# A nanobody against a YlxR domain-containing protein

A leucine on a loop of the target, a YlxR domain-containing protein, sat at the centre of this site, covered by the starting nanobody's CDR2. Around it lay other hydrophobic side chains, a pair of arginines and a short polar helix.

Target sequence: MRTCVGCRAKAAKTELLRVVAVEGAVVPDLRGRSPGRGAHLHVDPGCLALAEKRRAFPRALRVDGPLETTAVRALLESS

Starting nanobody: EVQLVESGGGLVQAGGSLRLSCVASGITGPPLGMAWYRQPPGNERDWVATILLALIEYADSVKGRFTVSRDNAKNTLYLQMNSLEPEDTATYYCWDQSHDIWGQGTLVTVSS

Folding the sequences together gives this model.
């Protein structure tokens, strides 16, 4: 079980997208084993919007400063 | 329990093609993401390609030659390998991101 960084609900790992911080952006974790802290997010644009509104990604990923979310947004909208 | 079984490896001449399969069992639906890795003899396991939802990405060394796909009805991940080079020689592993599980691997040997 993992917690969605957007809605804060617990869900199975199979339902959640793992994301990481790379060069000032939140990106999907293509390798699943990418170095650094990860965060989990439902495959749902609403959960992304909640995470953005709460500024949850910098805190969850333990990085300074704001992070772009355009790559994750594009993936969720095309899925 | 979730299990992954790779197949399709073998000996092929440089310039040839192979298609690898990875069958997933014990799952209730298609995983969000799956990947191919390879381990050349005497080296570490290297990332090859990932399919994650609609996103497909490749390592630079295989772009244009390898194609990943999956058939969710069969719970099968494929790797089509074209224009094979001796440097592609490795044991190829399938990986399920959600459960962090690996298959046993299938050996690909590319002769010059």
């Amino acid at each position: 079980m993992r917690t969605c960084v957007g809605c804060r609900a617990k869900a199975a790992k199979t339902e959640l997208l793992r994301v990481v911080a790379v060069e000032g952006a939140v990106v999907p974790d293509l390798r699943g084993r990418s170095p650094g802290r990860g965060a989990h997010l439902h495959v749902d644009p609403g959960c992304l919007a909640l995470a953005e509104k709460r500024r949850a990604f910098p805190r969850a990923l333990r990085v300074d400063g704001p992070l772009e979310t355009t790559a994750v947004r594009a993936l969720l909208e095309s899925s | 329990e979730v299990q992954l079984v790779e197949s399709g490896g073998g000996l092929v001449q440089a310039g040839g093609s192979l298609r690898l399969s990875c069958v997933a069992s014990g799952i209730t639906g298609p995983p969000l993401g799956m990947a191919w890795y390879r381990q050349p003899p005497g080296n570490e396991r290297d990332w090859v390609a990932t399919i994650l939802l609609a996103l497909i990405e490749y390592a630079d060394s295989v772009k244009g030659r390898f194609t990943v796909s999956r058939d969710n009805a069969k719970n099968t991940l494929y790797l089509q390998m074209n224009s094979l080079e001796p440097e592609d020689t490795a044991t190829y592993y399938c990986w399920d991101q959600s459960h962090d599980i690996w298959g046993q691997g299938t050996l690909v040997t590319v002769s010059s």

All structures and outcomes here came from prediction, and none was measured in an experiment. Numbering is sequential along each chain, without an antibody scheme. Each variant was built on the running best, initially the starting design, and compared with it.

## Across the CDR loops

The first variant was L52I/L53P/S98N. Binder L52 had rested on target L17 and the central L30, L53 on V43 and L75, and S98 on T14, with a backbone hydrogen bond to K13. It scored far below the start and had no reliable pose. Proline may have distorted CDR2, but no change was isolated.

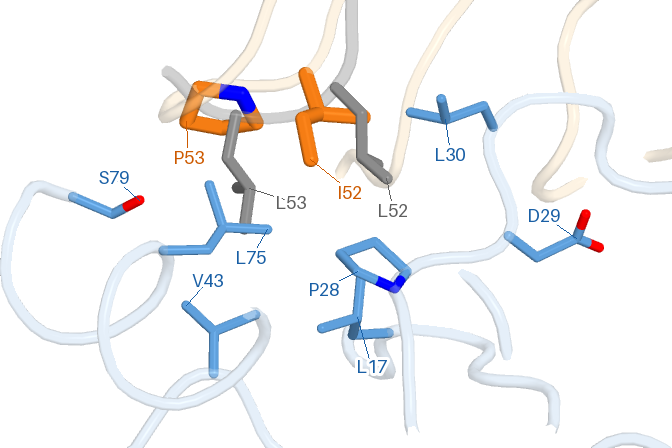
L52I/L53P overlaid on the earlier pose near target L17, L30, V43 and L75, with old side chains gray, new ones orange and target residues blue. Only one of the repeated predictions is pictured each time, with dashes for its possible hydrogen bonds; only those that persist from model to model count as bonds in the text.

In L32F/L53S/D100R, binder L32 had touched target T14, E15, L16 and V43, L53 had met V43 and L75, and D100 had formed a salt bridge with R33. Predicted binding was much weaker, and the complex was uncertain. Lost hydrophobic packing and a positive charge facing R33 were both plausible causes.

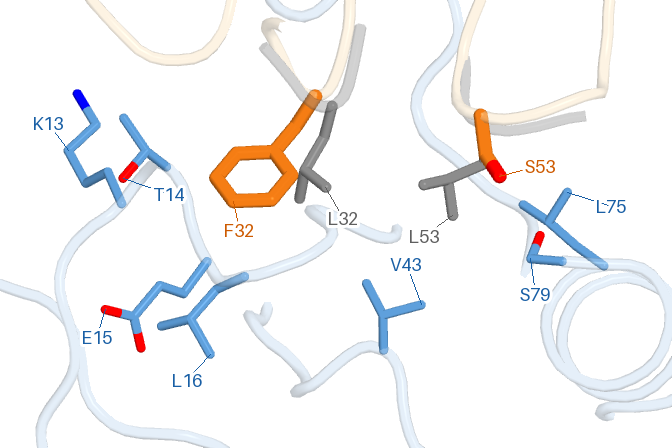
L32F/L53S overlaid on the earlier pose near target T14, L16, V43 and L75.

Next came P30I/A54S/Q97E. Binder P30 had no consistent contact, A54 grazed target L75, S78 and S79, and Q97 lay against G32 and hydrogen-bonded to the D29 backbone. The variant ranked far worse and could not be placed with confidence. Glutamate may have been unwelcome near acidic D29, though either other change could have contributed.

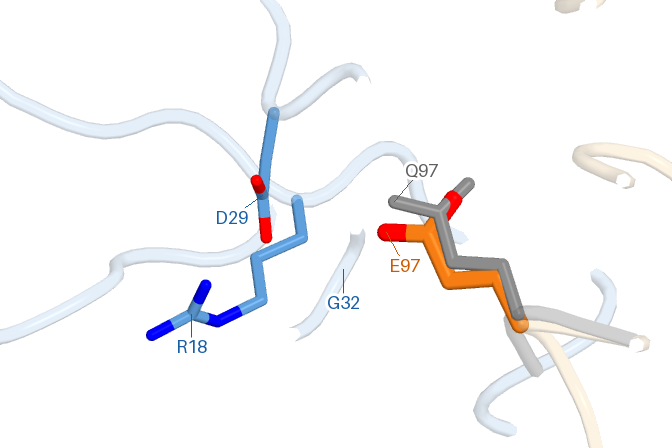
Q97E overlaid on the earlier pose near target R18, D29 and G32.

## Around the central leucine

T50V/E57D/H99R altered binder T50 and E57, which both touched target L30, T50 also through a hydrogen bond to its backbone, and H99, which only brushed T14. The modelled interface improved, making this the running best.

V50 and D57 stayed on L30, without the hydrogen bond from position 50, and R99 settled against T14. Binder Q97 now bonded to the L30 backbone, L55 reached target L75, and W95 eased off R31. Valine plausibly suited the hydrophobic neighbour, but the credit belonged to the set.

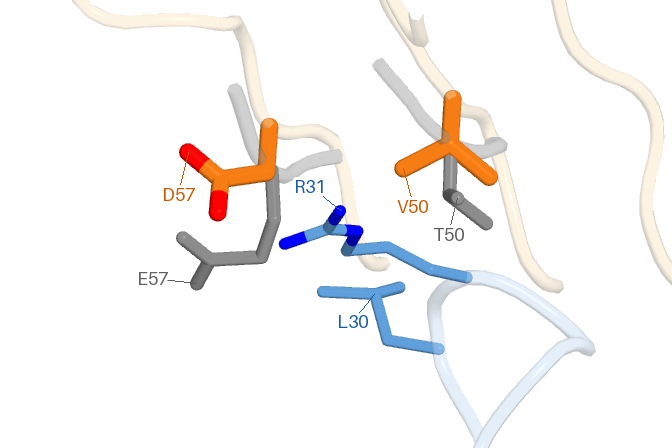
T50V/E57D beside target L30 and R31.

## CDR2 and the C-terminal helix

A54L enlarged a binder residue that had skimmed target L75, S78 and S79. It scored far below the running best. L54 packed against S78, and binder W95 returned to R31, so the contacts did not explain the drop. Leucine may have been too long to sit comfortably here.

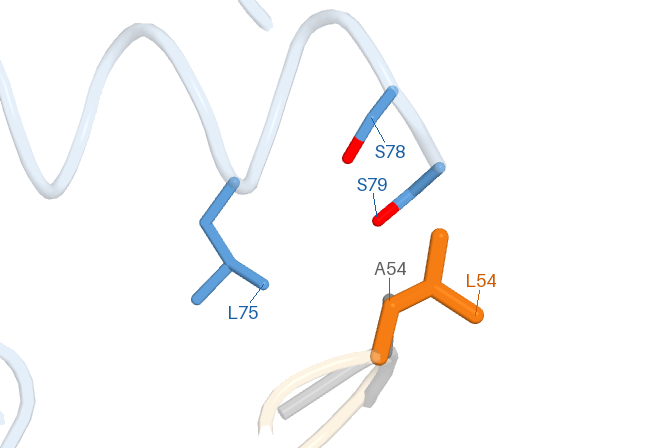
A54L beside target L75, S78 and S79.

Binder L53, then nestled against target L17, V43 and L75, was changed in L53I. The modelled interface deteriorated sharply, leaving no dependable pose. Isoleucine is just as hydrophobic but branches nearer the backbone, which suggested that shape mattered in this patch.

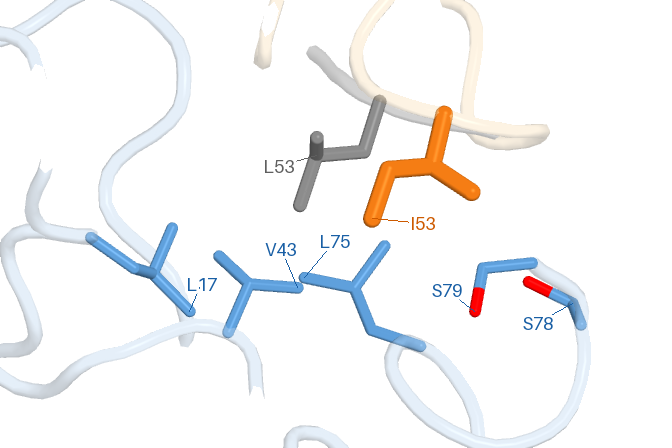
L53I near target L17, V43 and L75.

L55V shortened a binder side chain spanning target P28, L30 and L75. This was predicted to weaken binding greatly. V55 kept L30 and L75 but lost P28. Although binder W95 gained contact with R31 and R33, and D100 a salt bridge with R33, these apparently could not compensate for the shorter reach.

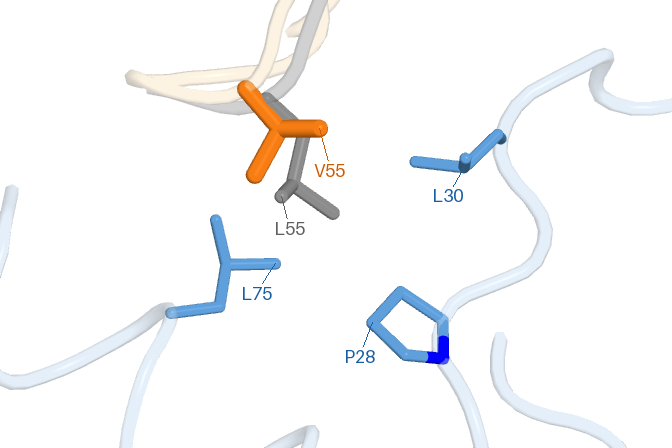
L55V beside target P28, L30 and L75.

L55F put an aromatic ring in place of that same leucine on target P28, L30 and L75. It ranked far worse, with no trustworthy pose. Together with the valine result, this implied a space closely matched to leucine.

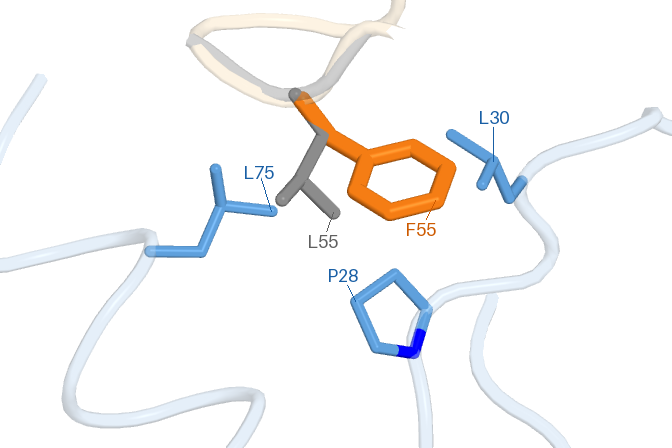
L55F overlaid on the earlier pose near target P28, L30 and L75.

## CDR3, CDR1 and the neighbouring loops

W95N replaced a binder tryptophan that had only light contact with target R31. Predicted binding was far weaker, and no clear pose emerged. So faint a contact hardly explained this; the ring may have supported the nanobody's own loops.

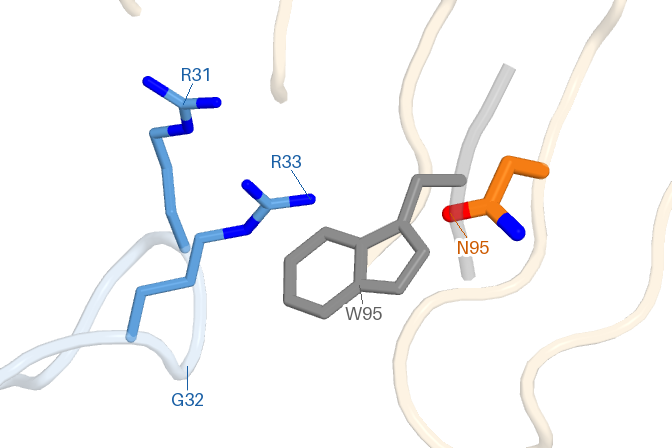
W95N near target R31, G32 and R33.

Q97G removed the binder side chain that lay on target G32 and hydrogen-bonded to the L30 backbone. The variant scored well below the running best, its placement unresolved. Glycine probably sacrificed those interactions and may also have loosened CDR3.

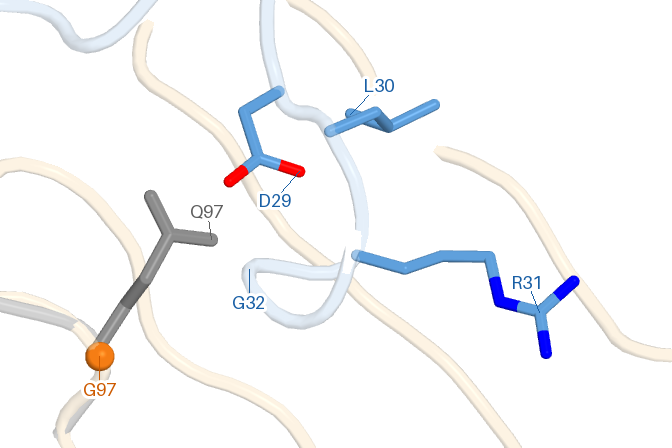
Q97G overlaid on the earlier pose near target D29, L30, R31 and G32.

L32F was then tried alone, where the binder's leucine touched target L16 and V43. It ranked worse. F32 kept both and added E15, and binder W95 regained R31, but Q97 lost its hydrogen bond to the L30 backbone. The larger ring may have nudged the nanobody out of register.

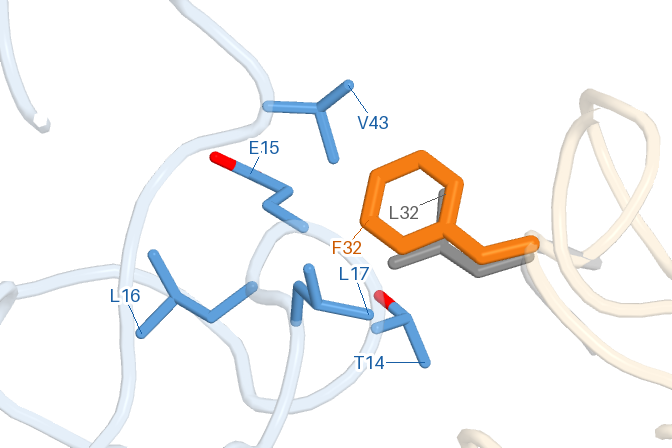
L32F beside target E15, L16 and V43.

Q97L exchanged the binder's amide, lying by target G32 and bonded to the L30 backbone, for a hydrophobic group. The modelled interface deteriorated badly, and the pose was uncertain. Like glycine, leucine has no side-chain hydrogen-bond donor, which this stretch of exposed backbone seemed to need.

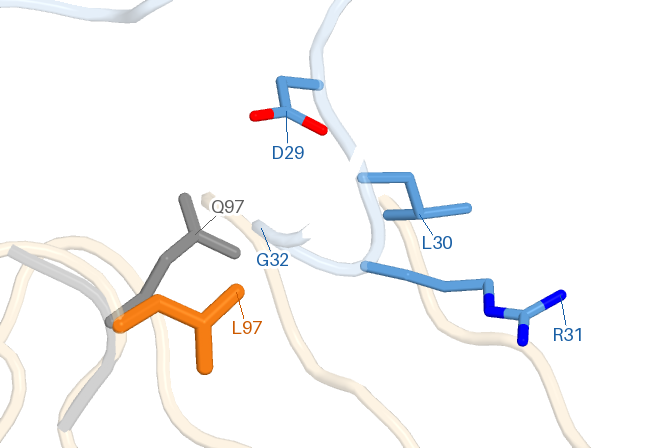
Q97L overlaid on the earlier pose near target D29, L30, R31 and G32.

## CDR2 and its surroundings

I56T changed a binder residue with no lasting target contact. It scored above the running best and was carried forward. T56 also stayed clear of the target, while binder W95 picked up contact with R33. Any benefit was presumably indirect, perhaps through the conformation of CDR2.

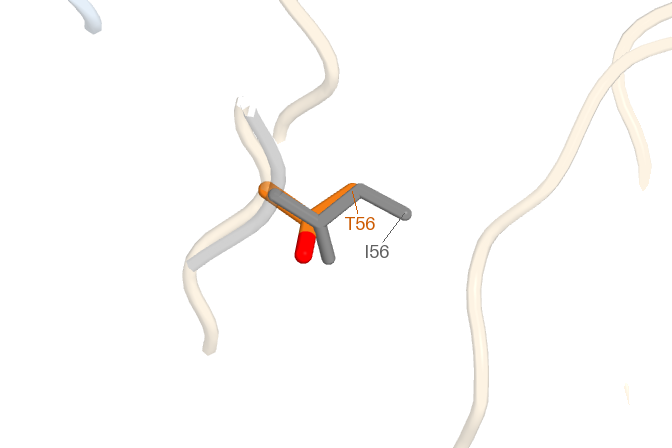
I56T, with no target residue close enough to be drawn.

A54V added bulk where the binder's alanine now rested on target S78. The change was predicted to strengthen binding and was kept. V54 touched the same serine. Compact valine may have filled the gap at the helix end without the crowding suspected for leucine.

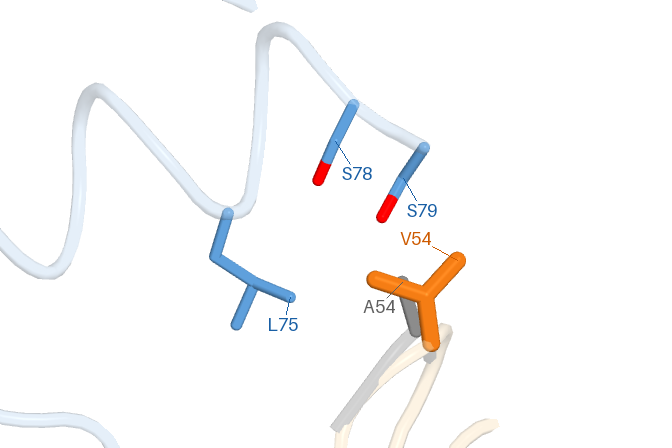
A54V beside target L75, S78 and S79.

In L32W/L52M/W95E, binder L32 had contacted target E15, L16 and V43, L52 had covered L17 and L30, and W95 had grazed R31 and R33. The variant ranked much worse and lacked a credible pose. Extra bulk at 32 and loss of the ring at 95 echoed earlier setbacks, but methionine's effect could not be separated.

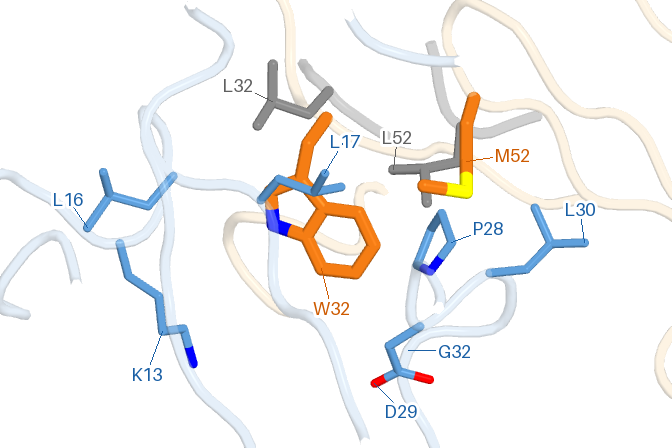
L32W/L52M overlaid on the earlier pose near target L16, L17 and L30.

L53G stripped away the binder side chain on target V43, L75 and S79. Predicted binding was much weaker, with no settled pose. Glycine likely left the hydrophobic patch uncovered, consistent with a need for leucine's size and shape.

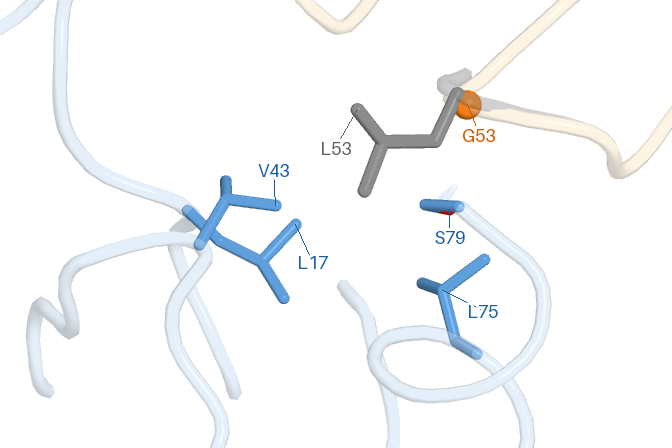
L53G overlaid on the earlier pose near target L17, V43, L75 and S79.

## CDR3 at the polar helix

S98Q lengthened a binder residue that touched target T14. The modelled interface improved, and the variant became the running best. Q98 lay against both K13 and T14, and binder L32 regained T14. A longer, flexible polar side chain probably covered more of this exposed surface.

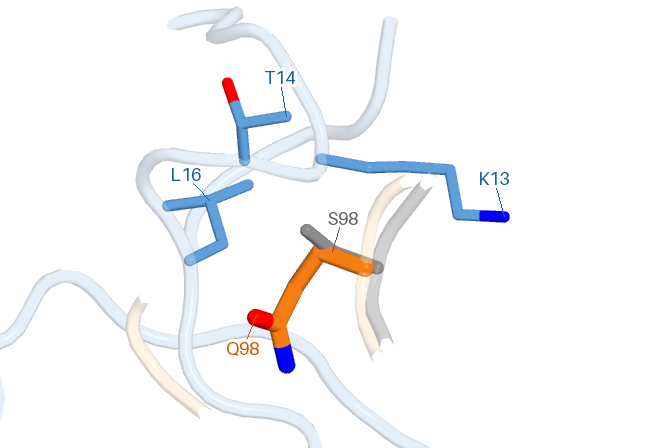
S98Q beside target K13, T14 and L16.

Q98W replaced that binder glutamine on target K13 and T14 with tryptophan. It scored far below the running best, and no reliable complex was predicted. The rigid ring was likely too bulky for a surface that glutamine could follow.

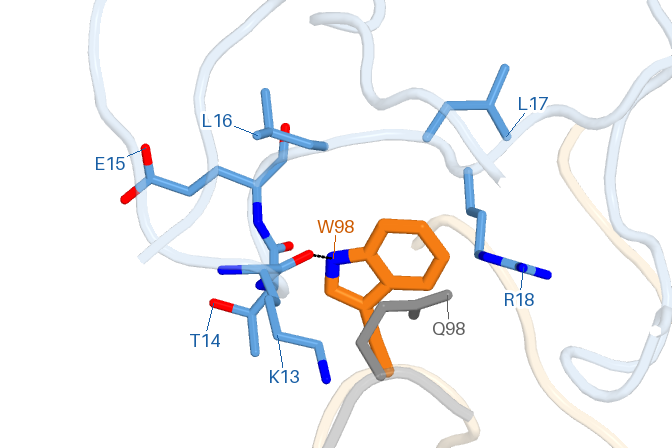
Q98W overlaid on the earlier pose near target K13, T14 and E15.

## What the target favored

The overall best design carried T50V/A54V/I56T/E57D/S98Q/H99R. It ranked far better than the start, and its interface was predicted with confidence.

Final nanobody: EVQLVESGGGLVQAGGSLRLSCVASGITGPPLGMAWYRQPPGNERDWVAVILLVLTDYADSVKGRFTVSRDNAKNTLYLQMNSLEPEDTATYYCWDQQRDIWGQGTLVTVSS

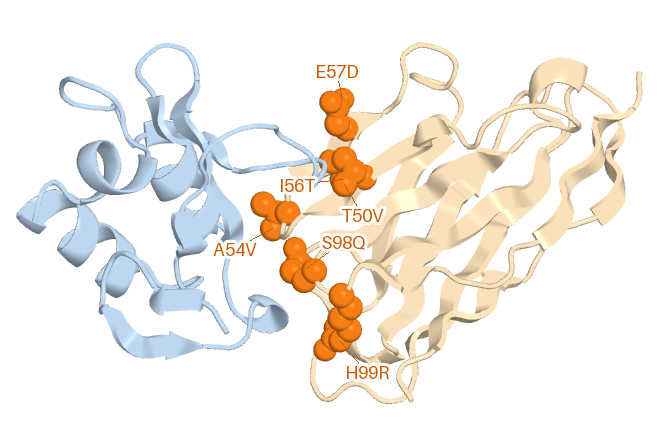
The final complex, with the target pale blue, the binder pale orange and side chains that differ from the start as orange spheres.

The predictions favored a closely fitted hydrophobic CDR2. Binder V50, L52, L55 and D57 surrounded target L30, with L55 extending to P28 and L75, and L53 covered V43, L75 and S79. Leucine was preferred at 53 and 55, valine at 54 against S78, and leucine at 32 against the T14 to L16 stretch and V43.

At the polar edges, the models favored glutamine at binder 97 for the target's L30 backbone, glutamine at 98 along K13 and T14, and threonine at the non-contacting position 56. Binder W95 was worth keeping despite its sparse contacts. V50, D57 and R99 were supported only as a group, and framework Y37 and W47, which met target R33 and R31, were never varied.

The changes to avoid, on these predictions, were aromatic rings at binder 32, 55 and 98, leucine at 54, shortened or beta-branched side chains at 53 and 55, and loss of the amide at 97.